# Swaps in a minibinder against a Spirochaetota ATPase domain protein

The starting design was a minibinder of 63 residues, modelled against a histidine kinase/HSP90-like ATPase domain-containing protein from unclassified Spirochaetota. Its two strands paired with two target strands and rested against a target helix, while its second helix lay across the target's sheet.

The target, possibly one domain of the full protein: MNDNKEVKIHLSIKPTWSILKEVHEKTETFLKNKNFKIDFIEATIMCGAELVENAIKYGSEDEGHSIITFDLTTHEGEVVITVTNGIKDEKDALNVKTHIDKVKRTDDPGKLYTERLMELMENPKPGVSQLGLYRIAYEGEFKLDYIFKNKLLSVIAQRKY

The starting binder: QEEEKSKLIAIEQEFPDGTETISFVLIFGDDDDDDLEELSEEEIEEIVKTNLEIAKEVRKEAQ

The predicted pose of the binder on its target:
């Protein structure tokens, strides 16, 4: 296979808010080129945005910078999103693990989302709510998983289409 | 809120088995601008391969 014909690489250096907008736009274009239904495209973009936002919030800096990777892969009727960031403080990884484990075990994501929202209304936890993970499962219909290894946290979202 | 430039590397790939990917490497930091150009082609390819391996493992568990 000729990798040069099927690999496109693009580099941008610009304000951070503009970088996030570019990620959104390139992801949308990638999905539209594959003729996905608009509801699926919107759910996938929402999922990616929530996971990247979490990575920014919980990502550790190493020597004055932080690196986040975001991958969207399609294969045989499945989409898999993987977002990876560094975490120095294991309590932050434990927080994410706790919420993802709840999402993985539920048989009613809508009920779980509502319960989490009610918990936050009664005991607000700015910056660590993780409501986005519950929205991904409920509104996005994604299955969530995670891998924490070598101080790198990968959050994985999977959906069949 | 955002006062600094950040680096984005976007990579699109197609594979023979029908797998298609779009990958992003986002680099944020306070280092000078020269440090934002650290990633080599080799490092980029390793990042993409790692994420593809994760995607394959997730698909295996779903089947």
């Amino acid at each position: 296979m000729n990798d040069n014909k099927e690999v496109k690489i693009h580099l941008s250096i610009k304000p951070t808010w503009s970088i996030l907008k570019e990620v959104h736009e390139k992801t949308e274009t990638f999905l539209k080129n594959k003729n996905f239904k608009i509801d699926f495209i919107e759910a996938t973009i929402m999922c990616g945005a929530e996971l990247v936002e979490n990575a920014i919030k919980y990502g550790s800096e190493d020597e004055g910078h932080s690196i986040i990777t975001f991958d969207l892969t399609t294969h045989e009727g499945e989409v898999v999103i993987t977002v990876t960031n560094g975490i120095k403080d294991e309590k932050d990884a434990l927080n994410v693990k706790t919420h993802i484990d709840k999402v993985k075990r539920t048989d009613d994501p809508g009920k779980l989302y509502t319960e989490r929202l009610m918990e936050l209304m009664e005991n607000p936890k700015p910056g660590v709510s993780q409501l986005g993970l519950y929205r991904i499962a409920y509104e996005g219909e994604f299955k969530l998983d995670y891998i924490f290894k070598n101080k790198l946290l990968s959050v994985i979202a999977q959906r069949k289409y | 809120q955002e006062e600094e430039k950040s680096k984005l590397i976007a990579i699109e790939q197609e594979f023979p088995d029908g797998t298609e990917t779009i990958s992003f490497v986002l680099i944020f930091g306070d280092d000078d601008d020269d440090d934002l150009e650290e990633l080599s082609e080799e490092e980029i390819e390793e990042i993409v391969k790692t994420n593809l391996e994760i995607a394959k493992e997730v698909r295996k568990e779903a089947q």

All structures and binding outcomes here came from prediction, and none was measured in an experiment. Each design carried one swap in the binder and was compared with the parent sequence, the best found up to that point.

## Ile22 to Asp

Ile22, on the binder's second strand, lay against the target's Lys26 and Phe30 and paired its backbone with Leu72. Swapping it for Asp was predicted to be damaging. The binder shifted, and Asp22 paired with the target's Thr74 and formed a salt bridge with Lys34. A charge probably fitted poorly beside the aromatic ring, letting the strand slip.

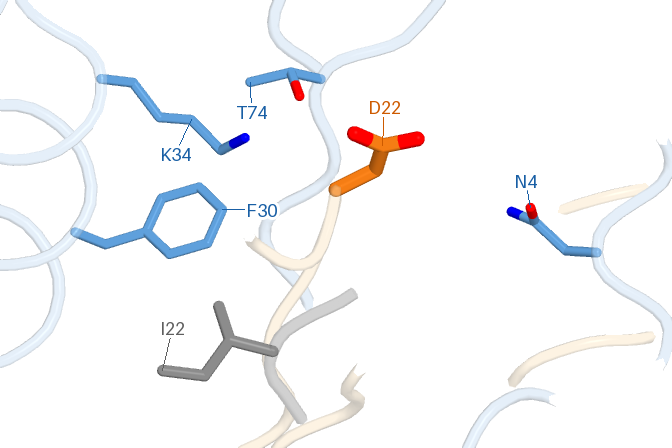
Ile22 to Asp near the target's Phe30, Lys34 and Thr74, with the old binder overlaid on the new pose, the old side chain gray, the new one orange and target residues blue. These views use one predicted model apiece and draw its polar contacts as dashes; the text goes by what most predictions agree on, which may be fewer bonds.

## Ser23 to Asp

Next along the strand, Ser23 hydrogen-bonded to the target's Asp71. With Asp there, predicted binding was essentially unchanged. The two like charges now sat together, so the lost hydrogen bond may have been worth little.

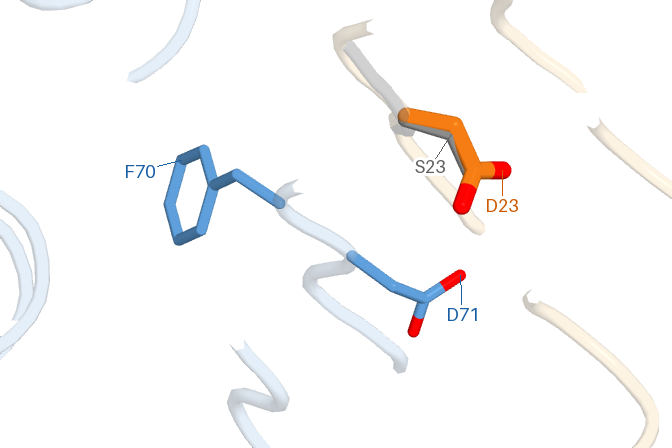
Ser23 to Asp beside the target's Phe70 and Asp71.

## Glu37 to Asp

Glu37, in the binder's first helix, had no lasting contact with the target. Shortening it to Asp was predicted to be neutral. Asp37 also stayed clear of the interface, which probably explains the indifference.

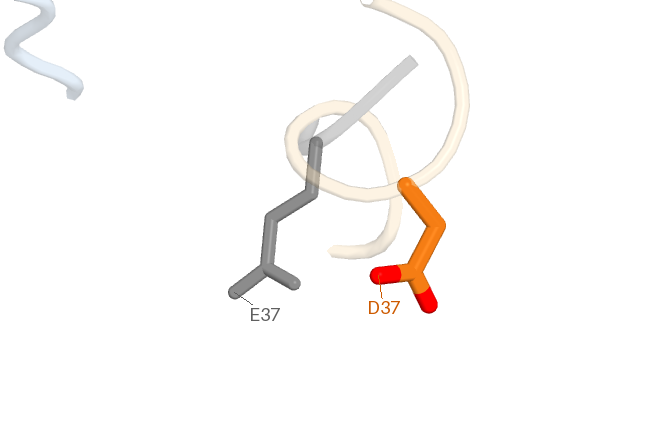
Glu37 to Asp, old binder overlaid on the new pose, with no target residue near enough to show.

## Leu8 to Thr

On the first strand, Leu8 paired with the target's Ser12 and leaned on the helix residues Ile19, Glu22 and Val23. Thr was predicted to be tolerated. It kept the pairing but, of those three, reached only Glu22. Its suitability for strands may have offset the lost packing.

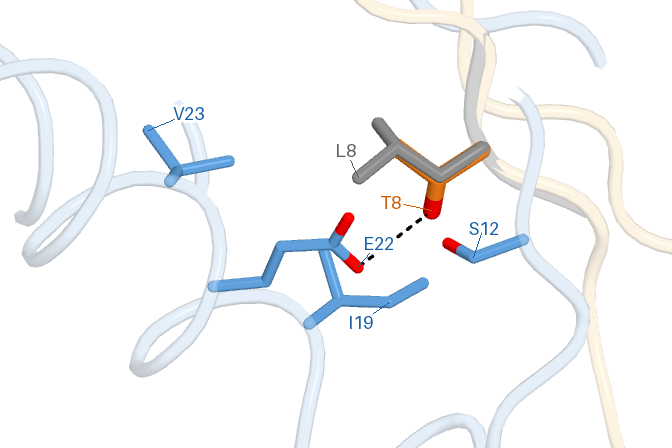
Leu8 to Thr with the target's Ser12, Ile19, Glu22 and Val23.

## Ser6 to Ala

Ser6, also on the first strand, paired with the target's Lys14 and hydrogen-bonded to Thr16. The Ala design came out ahead in the prediction and became the parent sequence. Ala6 kept only the backbone pairing. A methyl group may suit this spot near the target's Ile19 better than a hydroxyl, though contacts also changed elsewhere.

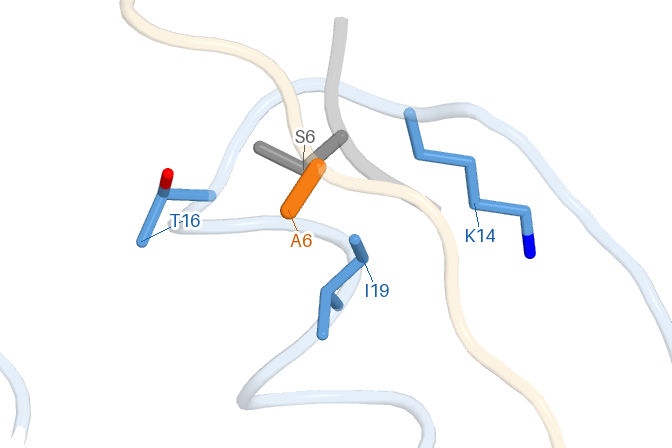
Ser6 to Ala near the target's Lys14, Thr16 and Ile19.

## Thr21 to Gly

Thr21, on the second strand, rested on the target's Thr73. Replacing it with Gly reduced predicted binding. Gly21 only grazed the target's Phe30, Leu72 and Thr73. The swap removed packing and probably made the strand more flexible.

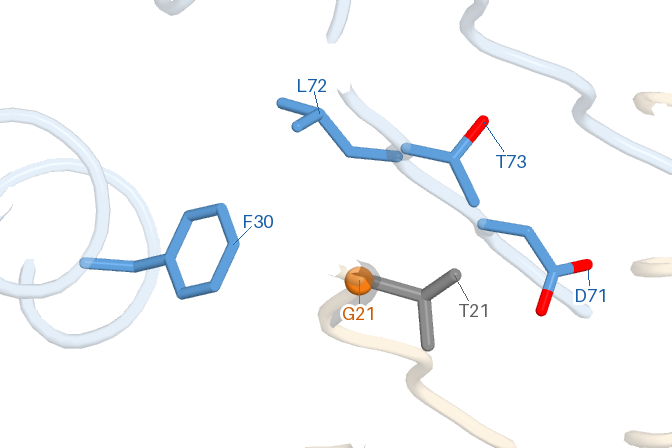
Thr21 to Gly with the target's Phe30, Leu72 and Thr73.

## Lys7 to Phe

Lys7 lay across the target's strand residues Leu11 and Ile13. Phe in its place was predicted to be neutral. The ring touched both and added the target's Ser12, suggesting that the hydrocarbon stem of Lys already covered this patch adequately.

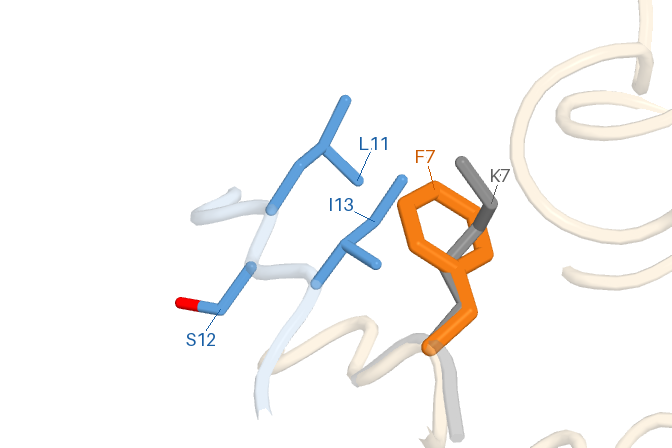
Lys7 to Phe against the target's Leu11, Ser12 and Ile13.

## Ser23 to Tyr

This design put Tyr in place of Ser23, the hydrogen-bond partner of the target's Asp71. The swap was predicted to be tolerated. Tyr23 lay on the target's Thr69 and Asp71, but the binder's Asn51 and Ala55 lost contacts with those same residues, perhaps cancelling any gain.

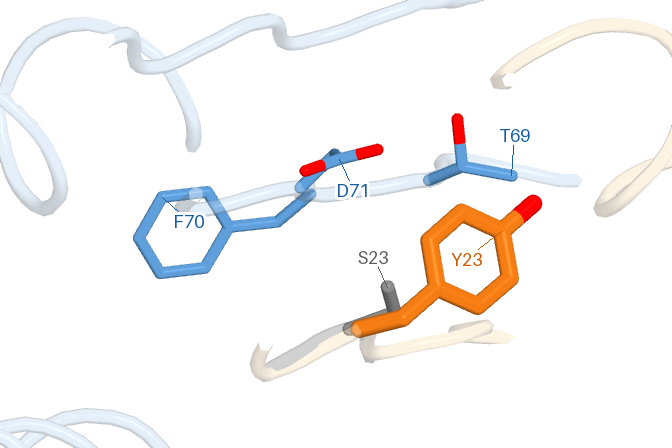
Ser23 to Tyr beside the target's Thr69 and Asp71.

## Asp17 to Thr

Asp17, in the turn between the binder's strands, touched the target's His75. The Thr design came out behind in the prediction. Thr17 hardly reached that histidine, and its branched side chain may have suited the turn less well than Asp.

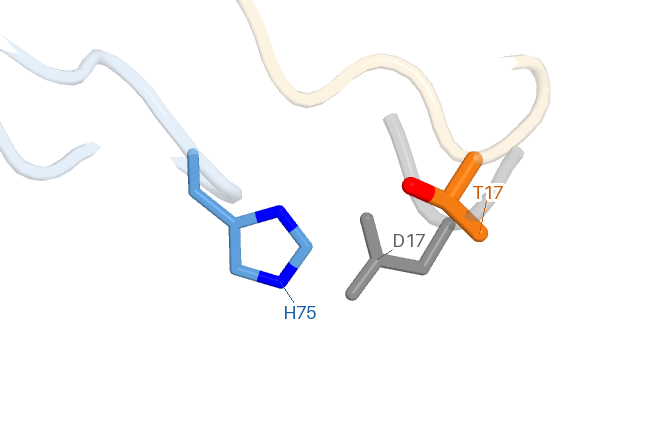
Asp17 to Thr near the target's His75.

## Ser23 to Leu

Ser23, still hydrogen-bonded to the target's Asp71, was next swapped for Leu. This was predicted to be beneficial, and Leu23 joined Ala6 in the parent sequence. It packed against the target's Asp71, while the binder's Ile22 and Val25 gained contacts with the target's Leu72 and Thr69. A medium-sized nonpolar group perhaps seated the strand better than Ser, Asp or Tyr had.

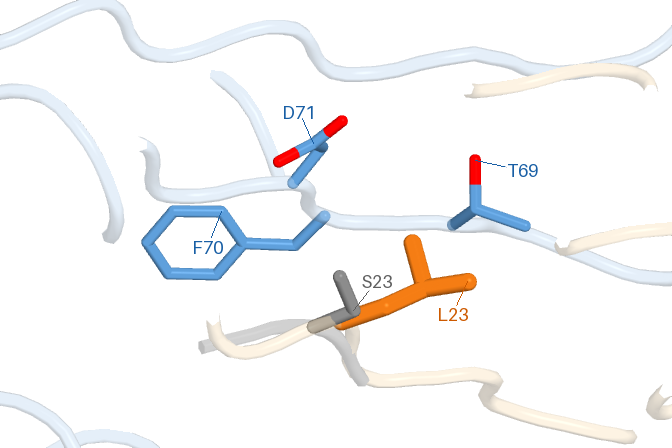
Ser23 to Leu with the target's Thr69, Phe70 and Asp71.

## Phe28 to Lys

At the end of the second strand, Phe28 paired with the target's Ser66 and nestled against Thr16, Ile56 and Ile68. Lys left predicted binding about where it was. Only the backbone pairing survived, but the binder's Leu26 now reached the target's Ile56, possibly compensating for the ring.

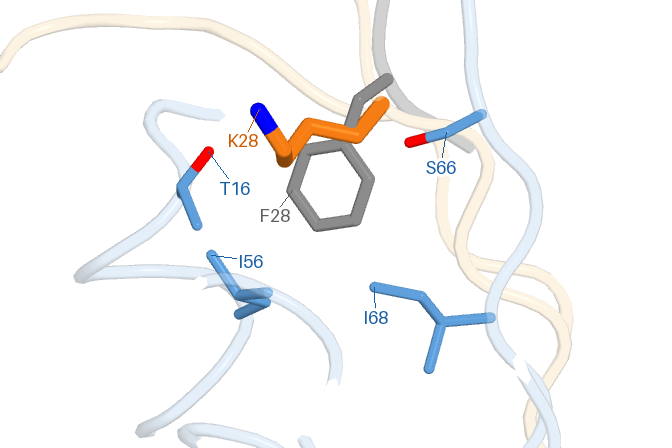
Phe28 to Lys among the target's Thr16, Ile56, Ser66 and Ile68.

## Leu52 to Phe

Leu52, in the binder's second helix, made no steady contact with the target. Phe was predicted to be deleterious. It made none either, so direct contacts did not explain the result. The larger ring may have disturbed the binder's own packing.

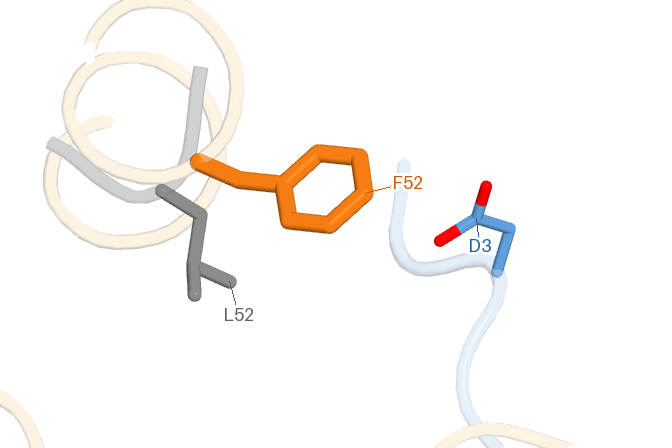
Leu52 to Phe, old binder overlaid on the new pose, with the target's Asp3.

## Leu26 to Met

Leu26, on the second strand, touched the target's Ile19 and Ile68 and paired with the latter's backbone. Met was predicted to be advantageous and was carried into the parent sequence. It kept those contacts and added the target's Val52 and Thr69. The longer, flexible side chain apparently reached further into the hydrophobic space between sheet and helices.

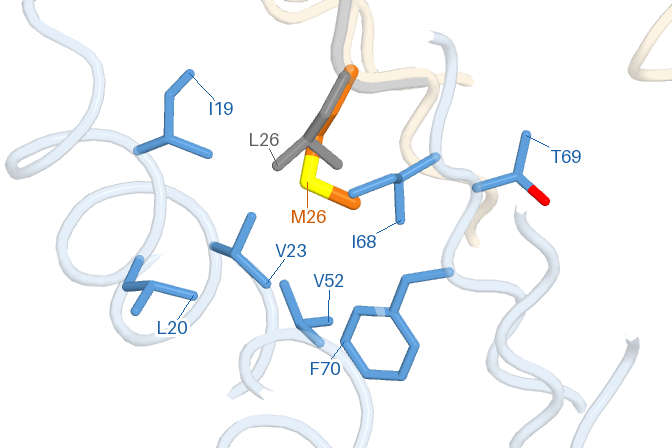
Leu26 to Met among the target's Ile19, Val52, Ile68 and Thr69.

## Leu52 to Phe, with Met26 present

Leu52, still without a steady target contact, was swapped for Phe in the new parent sequence. Predicted binding was sharply reduced. Phe52 merely brushed the target's Asp71, while the binder's Glu61 lost its salt bridge to the target's Lys149 and Met26 lost touch with the target's Thr69. An indirect effect on how the helix sat again seemed plausible.

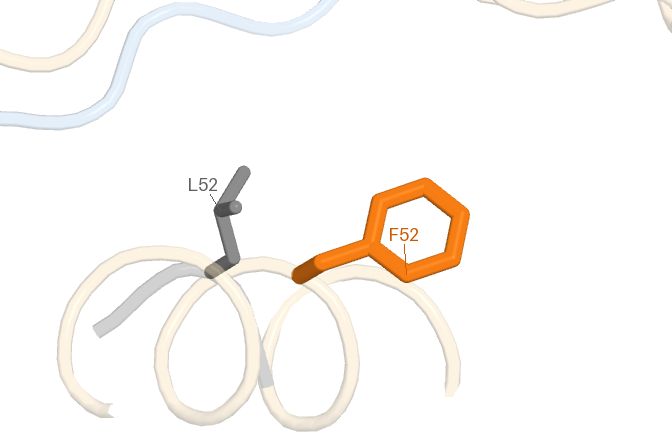
Leu52 to Phe, old binder overlaid on the new pose, with no target residue in range.

## Arg59 to Leu

Further along that helix, Arg59 formed a salt bridge with the target's Asp71 and a hydrogen bond with Thr73. Leu was predicted to be tolerated. It settled instead against the target's His75, Glu78 and Val80, apparently trading polar contacts for packing of similar value.

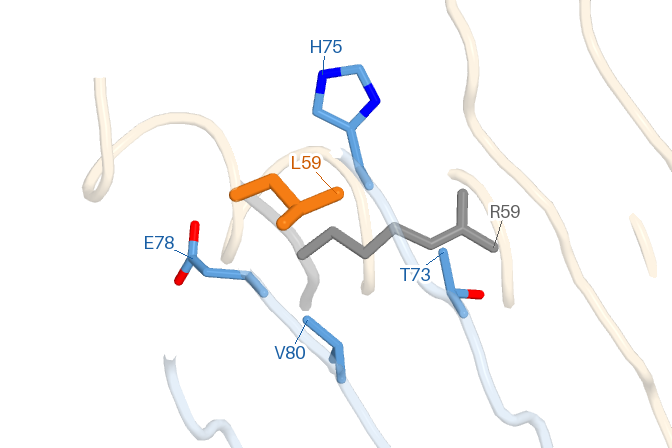
Arg59 to Leu, old binder overlaid on the new pose, with the target's Thr73, His75, Glu78 and Val80.

## Leu8 to Gln

Leu8, resting on the target's Ile19, Glu22 and Val23, was now swapped for Gln. This design fell behind in the prediction. Gln8 hydrogen-bonded to the target's Glu22 but lost Val23. Thr had lost that contact without penalty in an earlier parent sequence, so the cost may have come from placing a long polar group against the target's Ile19.

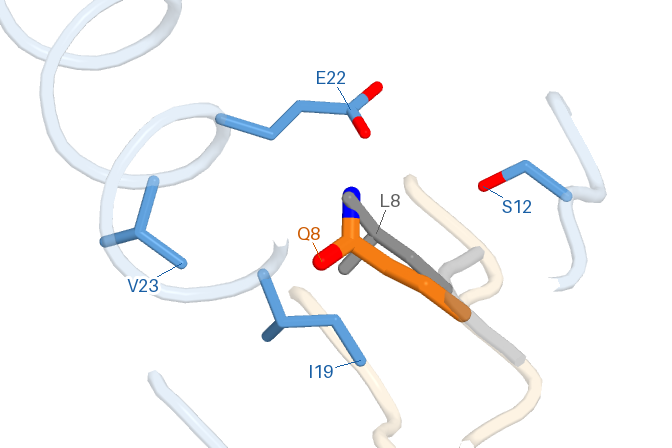
Leu8 to Gln with the target's Ser12, Ile19, Glu22 and Val23.

## Ile27 to Val

Ile27, on the second strand, touched His65 in a target loop. Trimming it to Val was predicted to be damaging. Val27 kept that contact and added the target's Ile67, so its own contacts offered no explanation. Losses elsewhere, including a backbone bond between the binder's Glu14 and the target's Lys5, may have mattered.

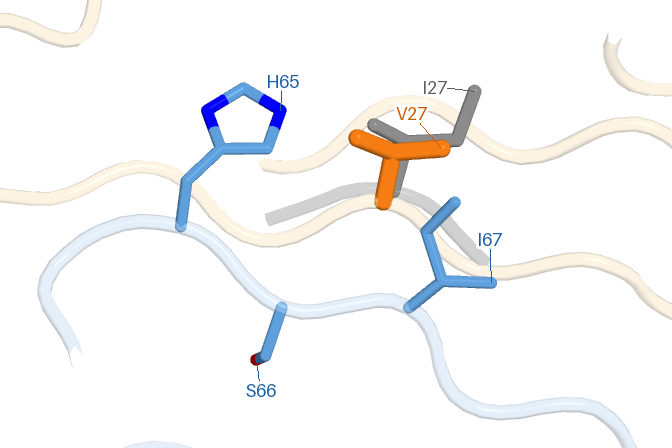
Ile27 to Val beside the target's His65 and Ile67.

## Phe28 to Tyr

In this parent sequence, Phe28 touched the target's Thr16, Ile19, Ile56 and Ile68. With Tyr, predicted binding was reduced. The ring kept all but Ile19. Since Lys had been tolerated earlier, polarity alone was an unlikely cause. A rigid ring may have forced its hydroxyl into a nonpolar site that flexible Lys could leave.

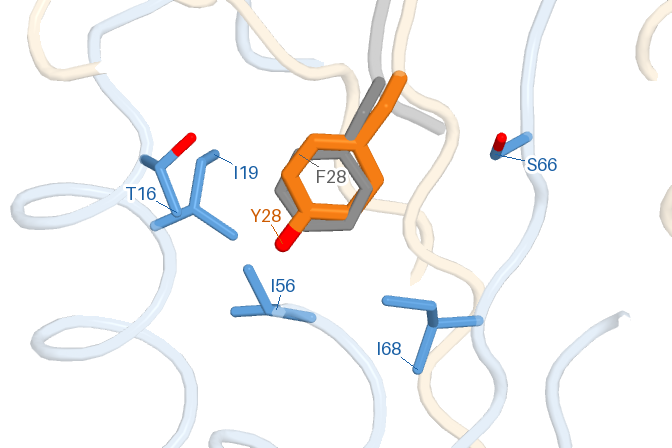
Phe28 to Tyr among the target's Thr16, Ile19, Ile56 and Ile68.

## Leu23 to Thr

Leu23 packed on the target's Asp71. Swapping it for Thr was predicted to be deleterious. Thr23 restored a hydrogen bond like the one Ser had made, which again suggested that the packing of Leu was worth more here.

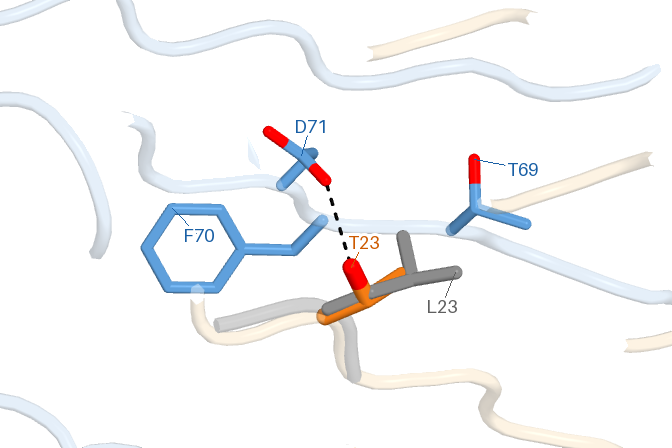
Leu23 to Thr beside the target's Thr69, Phe70 and Asp71.

## What the predictions favored

The best design combined Ser6 to Ala, Ser23 to Leu and Leu26 to Met. It came out far ahead of the start in the prediction, with a confidently modelled interface.

Its sequence: QEEEKAKLIAIEQEFPDGTETILFVMIFGDDDDDDLEELSEEEIEEIVKTNLEIAKEVRKEAQ

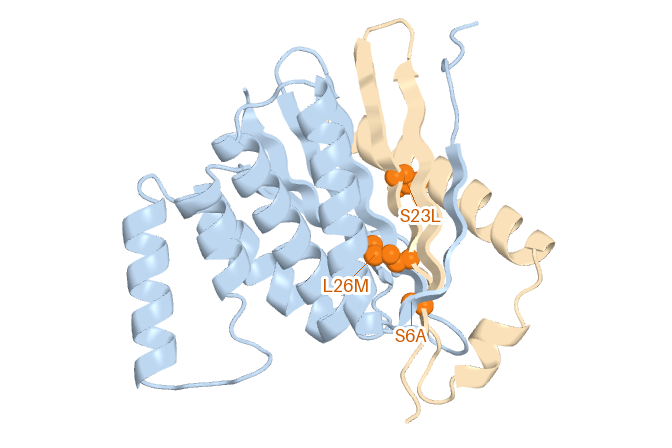
The final complex, with the target pale blue, the binder pale orange and the side chains that differ from the start as orange spheres.

Backbone pairing framed the modelled interface, with the binder's first strand running along the target's Lys5 to Lys14 and its second along Ser66 to Thr74. The binder's Leu8, Ile22, Phe24, Met26 and Phe28 supplied nonpolar packing against the target's helices. Its Glu20, Arg59 and Glu61 formed salt bridges with the target's Lys34, Asp71 and Lys149, although Arg59 was replaceable.

In the binder, the predictions favored small, nonpolar Ala at position 6, medium-sized Leu at 23 and long, flexible Met at 26. They also favored keeping Asp17 in the turn, Thr21, Ile22 and Ile27 on the strand, and Leu52 in the helix. Positions 7, 37 and 59 accepted the alternatives tried, while 8 and 28 accepted Thr and Lys respectively, but not Gln and Tyr. The predictions argued against Gly within the paired strand, an acid beside the target's Phe30, a bulky ring at binder position 52, and trading nonpolar packing for a hydrogen bond at binder positions 8 and 23.